A nanobody against a Symploca calcium-binding protein

The starting design is a nanobody that lays its CDR3 loop along a strand of its target, a calcium-binding protein from an unclassified Symploca, or possibly one domain of it.

Target sequence: MSYFLRLISLEANQTGADGFFNDDDETYIQLNGERIWEDDLETGDVVFFDDTDGFVDDIENSFFFEDFVTVSLYDEDEGLFGITEVGGNDDFLGSHIIQPTTIEPFIEVINLSESGSEYTLTYEVTSWLAV

Starting nanobody: QVQLQESGGGLVQAGGSLRLSCTTSGLTSNNYYISWFRQAPGEEREFVGAIYWSDGSTDYADSVKGRFTISRDNAKNTFYLQMNSLKTEDTAVYYCAAFLPLPRSSTVYKVYWGQGTQVTVSS

Here is the predicted structure of the unmutated complex.
């Protein structure tokens, strides 16, 4: 079964483990481990994916997958003195496997709440009539 | 920036022929394919056919096989959908789309869509 994915919104209900400064952490989304979107988020922010803002390398908000895809959320922490460290310092905020069980279009709302944070991701899945 | 633009749509009588064009820009790798889709009012988008950039191999939906042919002109960065023996059921908006795999994924593609071109087949 083949599907199209479109992101609708991301709500930053709580962005930091301690929440003390509400830092301008860079939040990013991966599909199957590939970063496709990023932005600076603070607690209370809501992103609507209605344009190309934040999408990496001019990626459009349209994706195709077969059977299932894993969506993951991370915070890219700045290292000491603002130096970003690769991979090892990012906070994992959660992941979800999108595995549709219907051919009807649907909207799904999921919560991602690892590392003392809480985010709500909303997306739409539409089926593709198979070849 | 990957961009696609369809052209060549219009009104044609049943049994007639029409050629659609998909002009592309920003496709710099050879690991992608171009697909044609169509959508009639109130219907989901339907796969029509595809062509792989690298070897030019093609695949078609059963409903159009033998009537439609996809080809390319590398010098013009253009892909064509030649539609022969048109039927009223072929009336739809036709879209071209580019499917580019995410670099580290085996099953996920980023998709770029054209704006669509109307084909109307009258009886």
């Amino acid at each position: 079964m083949s599907y199209f994915l479109r992101l609708i919104s991301l709500e930053a209900n709580q962005t930091g483990a301690d929440g003390f400064f509400n830092d301008d952490d860079e939040t990013y989304i991966q599909l199957n481990g590939e970063r496709i979107w990023e932005d600076d988020l603070e607690t209370g922010d809501v992103v609507f994916f209605d344009d190309t803002d934040g999408f990496v390398d001019d990626i459009e908000n349209s994706f195709f997958f077969e059977d299932f895809v894993t969506v993951s959320l991370y915070d890219e922490d700045e290292g000491l003195f603002g130096i970003t460290e690769v991979g090892g310092n990012d906070d994992f905020l959660g992941s979800h496997i999108i595995q549709p069980t219907t051919i009807e279009p649907f909207i799904e709302v999921i919560n991602l709440s690892e590392s003392g944070s809480e985010y709500t991701l909303t997306y739409e899945v539409t089926s593709w009539l198979a070849v | 920036q990957v961009q696609l633009q369809e052209s060549g749509g219009g009104l044609v009588q049943a049994g007639g022929s029409l050629r659609l064009s998909c002009t592309t820009s920003g496709l710099t790798s050879n690991n992608y394919y171009i697909s044609w889709f169509r959508q009639a009012p109130g219907e989901e988008r339907e796969f029509v056919g595809a062509i792989y950039w690298s070897d030019g191999s093609t695949d078609y939906a059963d409903s159009v096989k033998g009537r439609f042919t996809i080809s390319r002109d590398n010098a013009k960065n253009t892909f064509y959908l030649q539609m022969n023996s048109l039927k009223t059921e072929d009336t739809a908006v036709y879209y071209c789309a580019a499917f580019l795999p995410l670099p580290r994924s085996s099953t996920v593609y980023k998709v770029y869509w054209g704006q669509g071109t109307q084909v109307t087949v009258s009886s």

Residues are numbered sequentially along each chain, not by an antibody scheme. Structures and the effects of swaps are all computed, not measured.

In CDR3, Tyr109 and Val111 form backbone hydrogen bonds with the target's Phe64 and Ser62. The binder's Phe99 and Val111 rest against target Phe4 and Phe64, while its Leu102 lies on target Glu34 and Ile36. From the framework, Phe37 and Phe47 meet the target's Trp128, and Trp113 meets its Phe4 and Ser62. Each variant is compared with the parent sequence, the best design up to that point.

For this binder, Val108→Ile with Lys110→Pro in CDR3 is predicted to hinder binding. Ile108 trades the target's Asn32 for its Leu31 and Phe63, and Pro110 keeps the lysine's partners, target Ile59 and Phe63. However, the binder's Leu102 leaves target Ile36 and its Pro103 leaves target Glu34. A rigid proline or the extra bulk may disturb the loop.

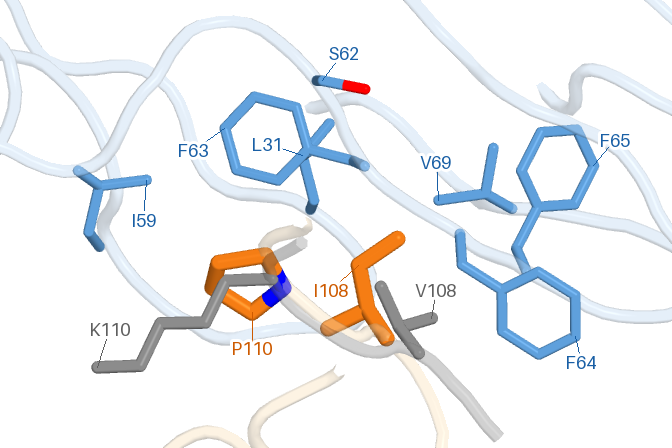
Val108→Ile and Lys110→Pro near target Leu31, Ile59, Phe63 and Val69, with old side chains gray, new ones orange and target residues blue. In every panel, a dashed line is a polar contact in that particular model; the text goes by what most predictions agree on, which may be fewer bonds.

Versus the parent sequence, the CDR3 variant Val108→Lys, Tyr112→Gly is probably a much weaker binder. Val108 had rested on target Asn32 and Val69, and Tyr112 on target Glu60, but the variant has no reliable modelled position. A charge beside nonpolar Val69 or the flexibility of glycine could be responsible.

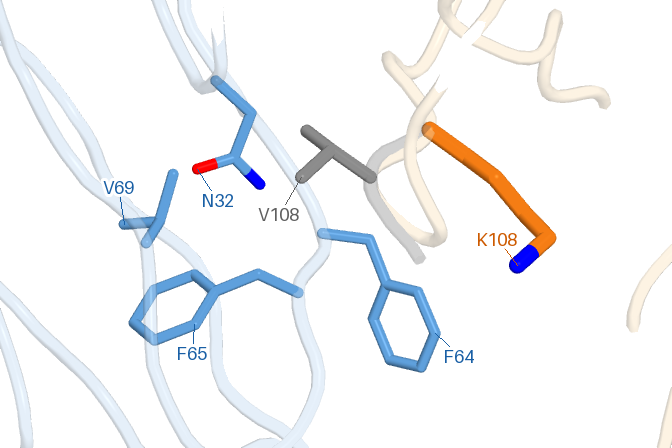
Val108→Lys near target Asn32, Phe65 and Val69.

Following Leu102→Lys, Thr107→Val and Lys110→Arg in CDR3, predicted binding is greatly reduced. The model cannot place this binder with confidence. Lysine might seem a good partner for the target's Glu34, but the leucine also covered its Ile36, which suggests a need for nonpolar surface. The other swaps may contribute too.

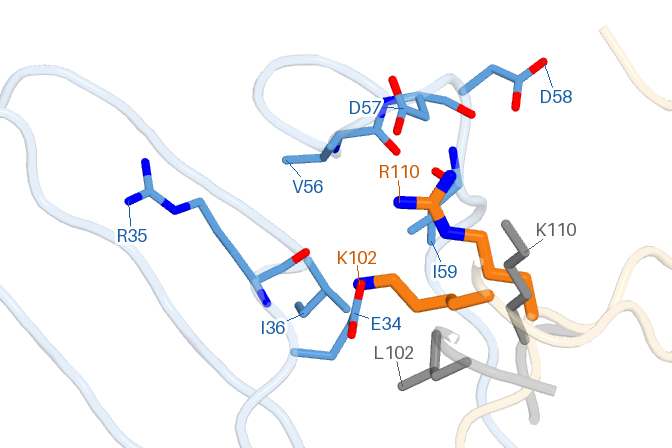
Leu102→Lys and Lys110→Arg laid onto the parent's pose, near target Glu34, Ile36 and Ile59.

With Leu102→His, Pro103→Asp and Ser105→Asn in CDR3, the binder is expected to bind far less readily. Again no dependable complex emerges. Leu102 and Pro103 both lay against the target's Glu34, whereas Ser105 only grazed its Asn32. Aspartate may be repelled by that glutamate, and histidine may cover the neighbouring surface poorly.

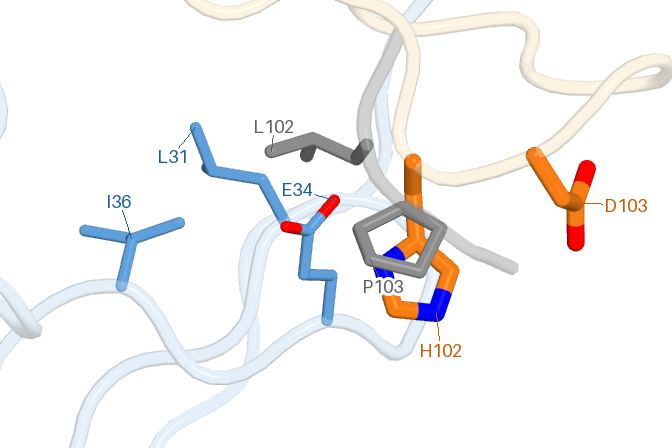
Leu102→His and Pro103→Asp near target Leu31, Glu34 and Ile36.

The CDR1 swaps Asn31→Leu and Tyr33→Arg are predicted to help binding. Binder position 31 has no lasting contact before or after. Tyr33 only brushed the target's Phe64, while Arg33 lies against both Phe64 and Trp128. Arginine pairs well with aromatic rings, a possible source of the gain. Both swaps enter the parent sequence.

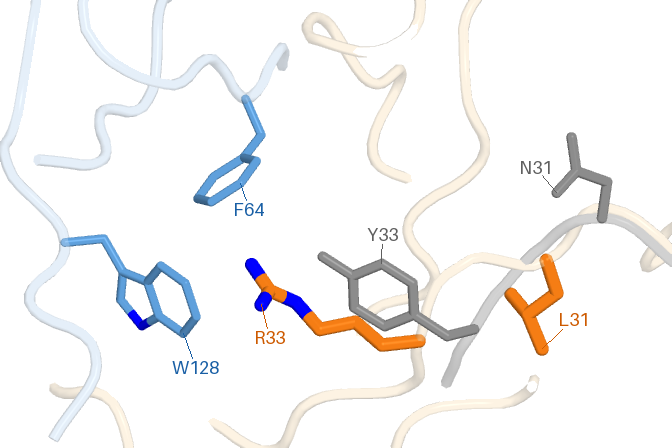
Tyr33→Arg and Asn31→Leu, with target Phe64 and Trp128.

Against this new parent, the variant with Arg33→Met in CDR1 and Pro103→Ala and Tyr109→Val in CDR3 is probably far weaker. The old side chains touched the target's Phe64, Trp128 and Glu34, and the variant finds no convincing placement. Losing the proline may loosen the loop, and valine offers target Phe64 no ring.

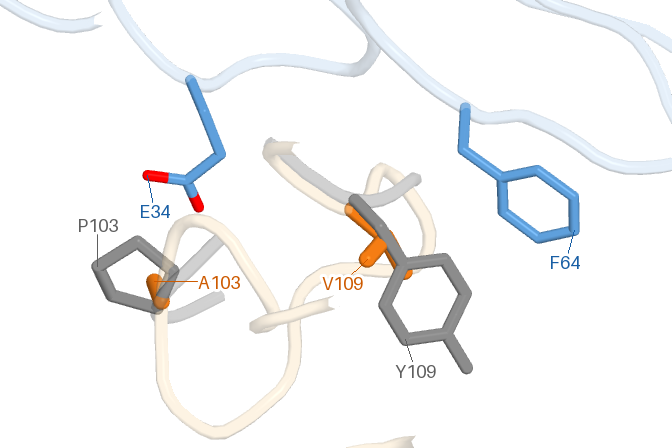
Tyr109→Val and Pro103→Ala, with target Phe64 and Glu34.

After Leu102→Phe and Arg104→Ser in CDR3, modelled binding is enhanced. Phe102 keeps the target's Glu34 and Ile36 and also reaches its Ile59 and Phe63, plausibly filling a hydrophobic patch more fully. Ser104 hydrogen-bonds to target Glu34, as the arginine's backbone had done. Although the binder's Arg33 slips off target Phe64, both swaps are carried forward.

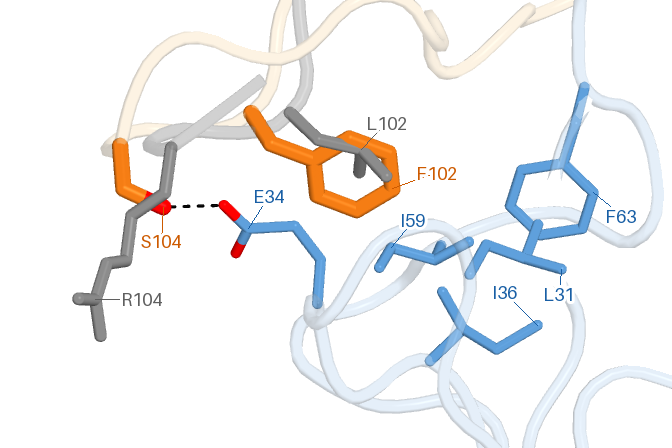
Leu102→Phe and Arg104→Ser near target Glu34, Ile36, Ile59 and Phe63.

Carrying Phe102→His and Thr107→Gln in CDR3, the binder is predicted to engage the target much less readily. No trustworthy arrangement is found. Histidine puts a polar ring on the patch that phenylalanine covered, and glutamine may be too long to reproduce the threonine's hydrogen bond to target Asn32.

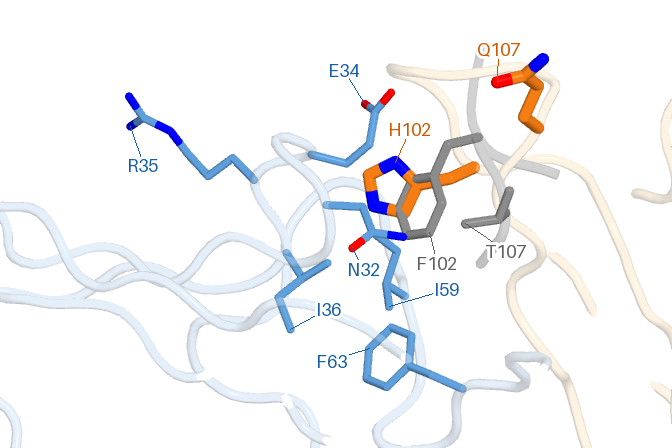
Thr107→Gln and Phe102→His laid onto the parent's pose, near target Asn32, Ile36, Ile59 and Phe63.

For this binder, Tyr109→Asp with Tyr112→Arg in CDR3 is expected to hinder binding. Asp109 retains the backbone bond and side-chain contact with target Phe64, though a carboxylate is probably a poor partner for that ring. Arg112 stays on target Glu60 and bonds to the backbone of target Asp58, but gives up target Ile59. The binder's Phe102 and Val108 also lose target Phe63 and Asn32, respectively.

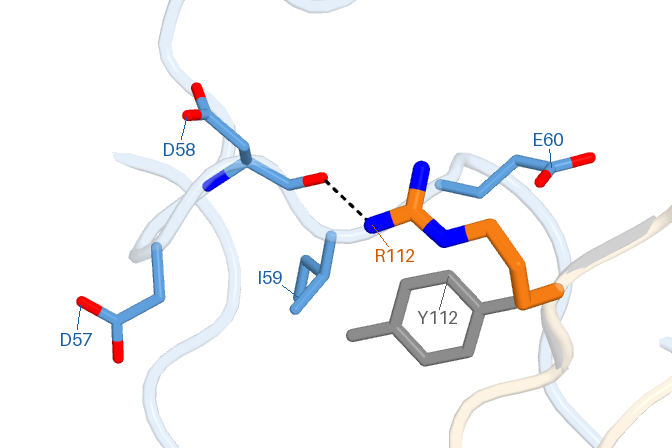
Tyr112→Arg near target Asp58, Ile59 and Glu60.

Versus the parent sequence, the CDR3 variant Val108→Thr, Tyr109→Trp, Tyr112→Ser is probably about as good a binder. Thr108 exchanges nonpolar contact with target Leu31 and Val69 for a hydrogen bond to target Asn32, while the binder's Thr107 loses its own bond there. Trp109 keeps target Phe64 and adds Glu66, but Ser112 leaves target Ile59 and scarcely reaches Glu60. Gains and losses may cancel, and the parent stays.

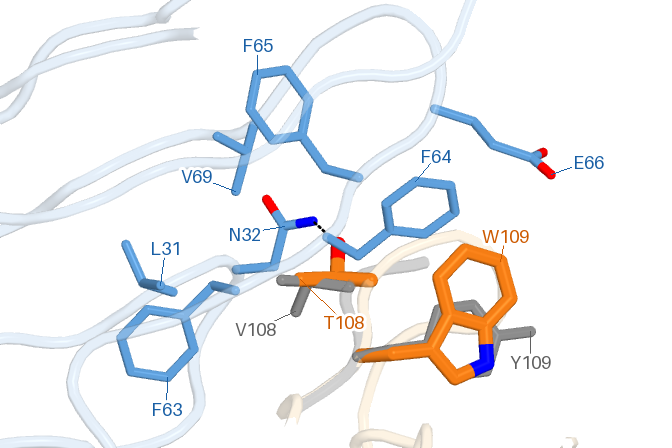
Val108→Thr and Tyr109→Trp near target Asn32, Phe64, Glu66 and Val69.

Following Arg33→Leu in CDR1 and Thr107→Asn and Lys110→Tyr in CDR3, predicted binding is enhanced. Arg33 had become peripheral, and Leu33 makes no steady contact. Asn107 keeps the hydrogen bond to target Asn32, pairs backbones with target Glu66, and bonds to the main chain of target Glu66 and Phe68. Its short amide seems well matched to these polar groups. Tyr110 adds target Phe63 to the lysine's contact with Ile59. Credit cannot be divided among the swaps, and all three join the parent sequence.

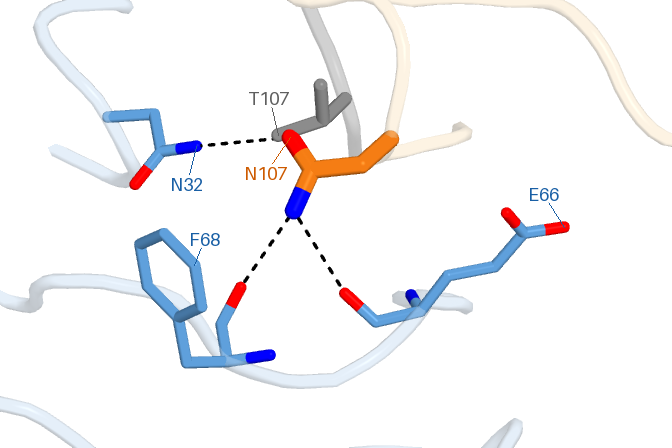
Thr107→Asn with target Asn32, Glu66 and Phe68.

With Asn107→Leu, Val111→Pro and Tyr112→Phe in CDR3, the binder is expected to bind far less readily. It shifts on the target. Leucine loses the asparagine's hydrogen bonds, and Phe112 has no stable contact. Pro111 still touches target Ser62 but loses the backbone bond to it, as might be expected without an amide hydrogen. It also abandons the target's Phe4, Phe63 and Phe64.

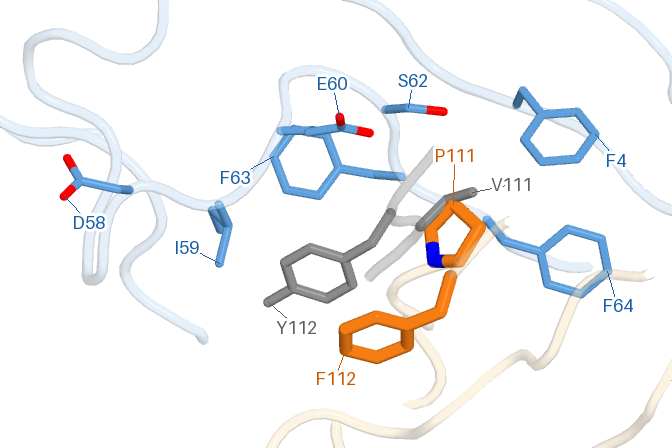
Val111→Pro and Tyr112→Phe near target Phe4, Glu60, Ser62 and Phe64.

The CDR3 swaps Phe102→Tyr and Tyr112→Gln are predicted to hinder binding severely. Tyr102 keeps target Glu34, Ile36 and Phe63 but loses target Leu31, and Gln112 leaves target Ile59 and hardly meets Glu60. The binder's Asn107 also loses bonds to target Asn32 and Glu66. Since serine at 112 was tolerated in an earlier combination, the added hydroxyl at 102 is the likelier culprit, though this is not isolated.

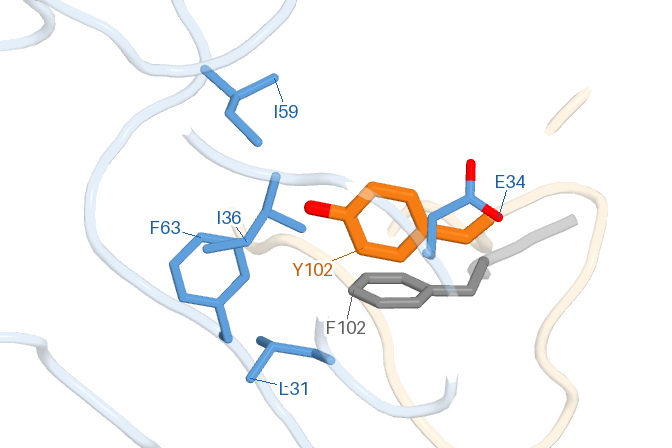
Phe102→Tyr near target Leu31, Glu34, Ile36 and Phe63.

Relative to the parent, the CDR3 variant Tyr110→Trp, Val111→His is probably much weaker. Trp110 keeps target Ile59 but exchanges Phe63 for Glu34. His111 retains the valine's neighbours and bonds to target Ser62, yet the backbone-to-backbone pairing is gone. The framework's Trp113 loses its bonds to target Glu60 and Ser62, suggesting that the larger side chains push this stretch out of place.

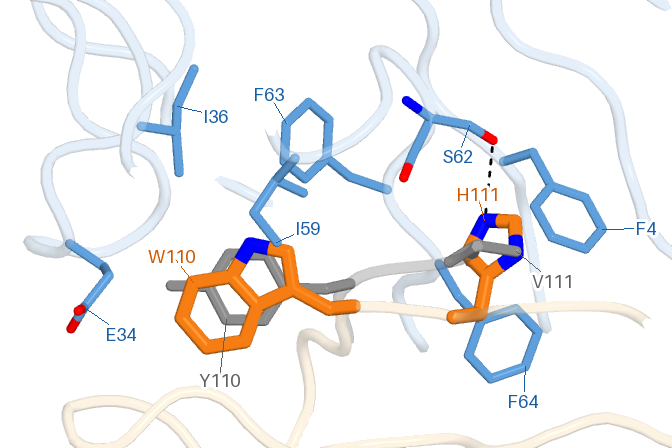
Val111→His and Tyr110→Trp near target Phe4, Glu34, Ile59, Ser62 and Phe63.

After Asn107→Thr and Tyr109→Ala in CDR3, modelled binding is reduced. Thr107 keeps only the backbone pairing with target Glu66. Ala109 still bonds to and touches target Phe64, but offers it less surface, and the binder's Val108 loses target Phe65. The main chain thus stays attached, and the loss probably lies with the side chains.

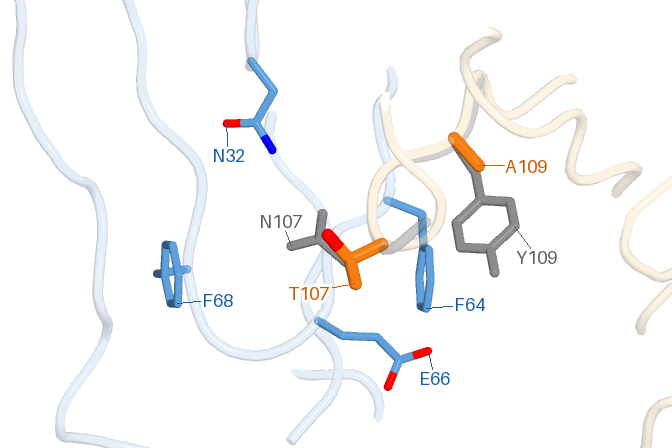
Asn107→Thr and Tyr109→Ala near target Asn32, Phe64, Glu66 and Phe68.

With Phe102→Leu, Asn107→Thr and Tyr109→Ala in CDR3, the binder is predicted to bind less readily than the parent. Positions 107 and 109 behave as in the previous variant. Leu102 touches target Leu31 and Glu34 but no longer Ile36 or Phe63. Because the other two swaps already weaken the prediction, the cost of leucine itself is unclear.

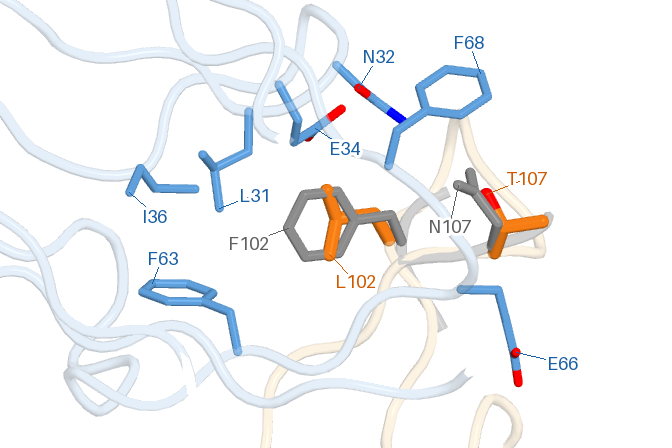
Asn107→Thr and Phe102→Leu near target Leu31, Asn32, Ile36, Phe63 and Glu66.

The best design overall carries Asn31→Leu, Tyr33→Leu, Leu102→Phe, Arg104→Ser, Thr107→Asn and Lys110→Tyr. Its interface is modelled with confidence, and it is predicted to bind far better than the starting nanobody.

Final nanobody: QVQLQESGGGLVQAGGSLRLSCTTSGLTSNLYLISWFRQAPGEEREFVGAIYWSDGSTDYADSVKGRFTISRDNAKNTFYLQMNSLKTEDTAVYYCAAFLPFPSSSNVYYVYWGQGTQVTVSS

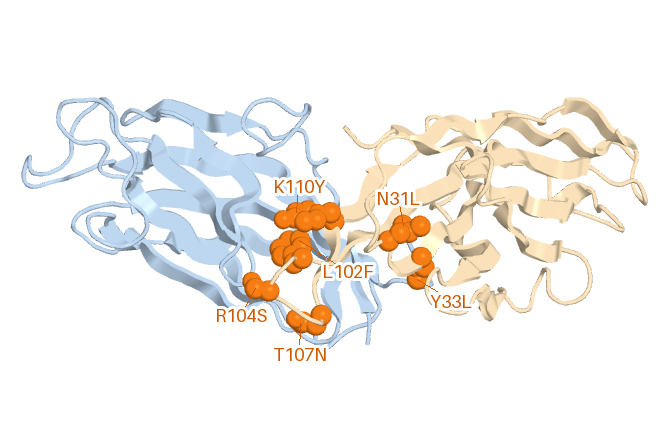
The final complex, with the target pale blue, the binder pale orange and the side chains that differ from the start as orange spheres.

The predictions favor a CDR3 whose backbone at 107, 109 and 111 pairs with the target's Glu66, Phe64 and Ser62. On the binder, they favor phenylalanine at 102 and tyrosine at 110 over the hydrophobic patch around target Phe63, asparagine at 107 to bond with target Asn32 and the nearby backbone, an aromatic ring at 109 and a compact valine at 111. Pro103 and Ser104 meet target Glu34. The binder's Phe37, Phe47, Phe99 and Trp113, never varied, cover the surface around target Phe4 and Trp128.

Because swaps always came in groups, the cautions are inferences. The predictions disfavor charged or polar side chains at binder position 102, lysine at 108, small or acidic residues at 109, and proline or added bulk at 110 and 111. Although the target is acidic, it appears to reward backbone pairing and well-fitted nonpolar surface more than added positive charge.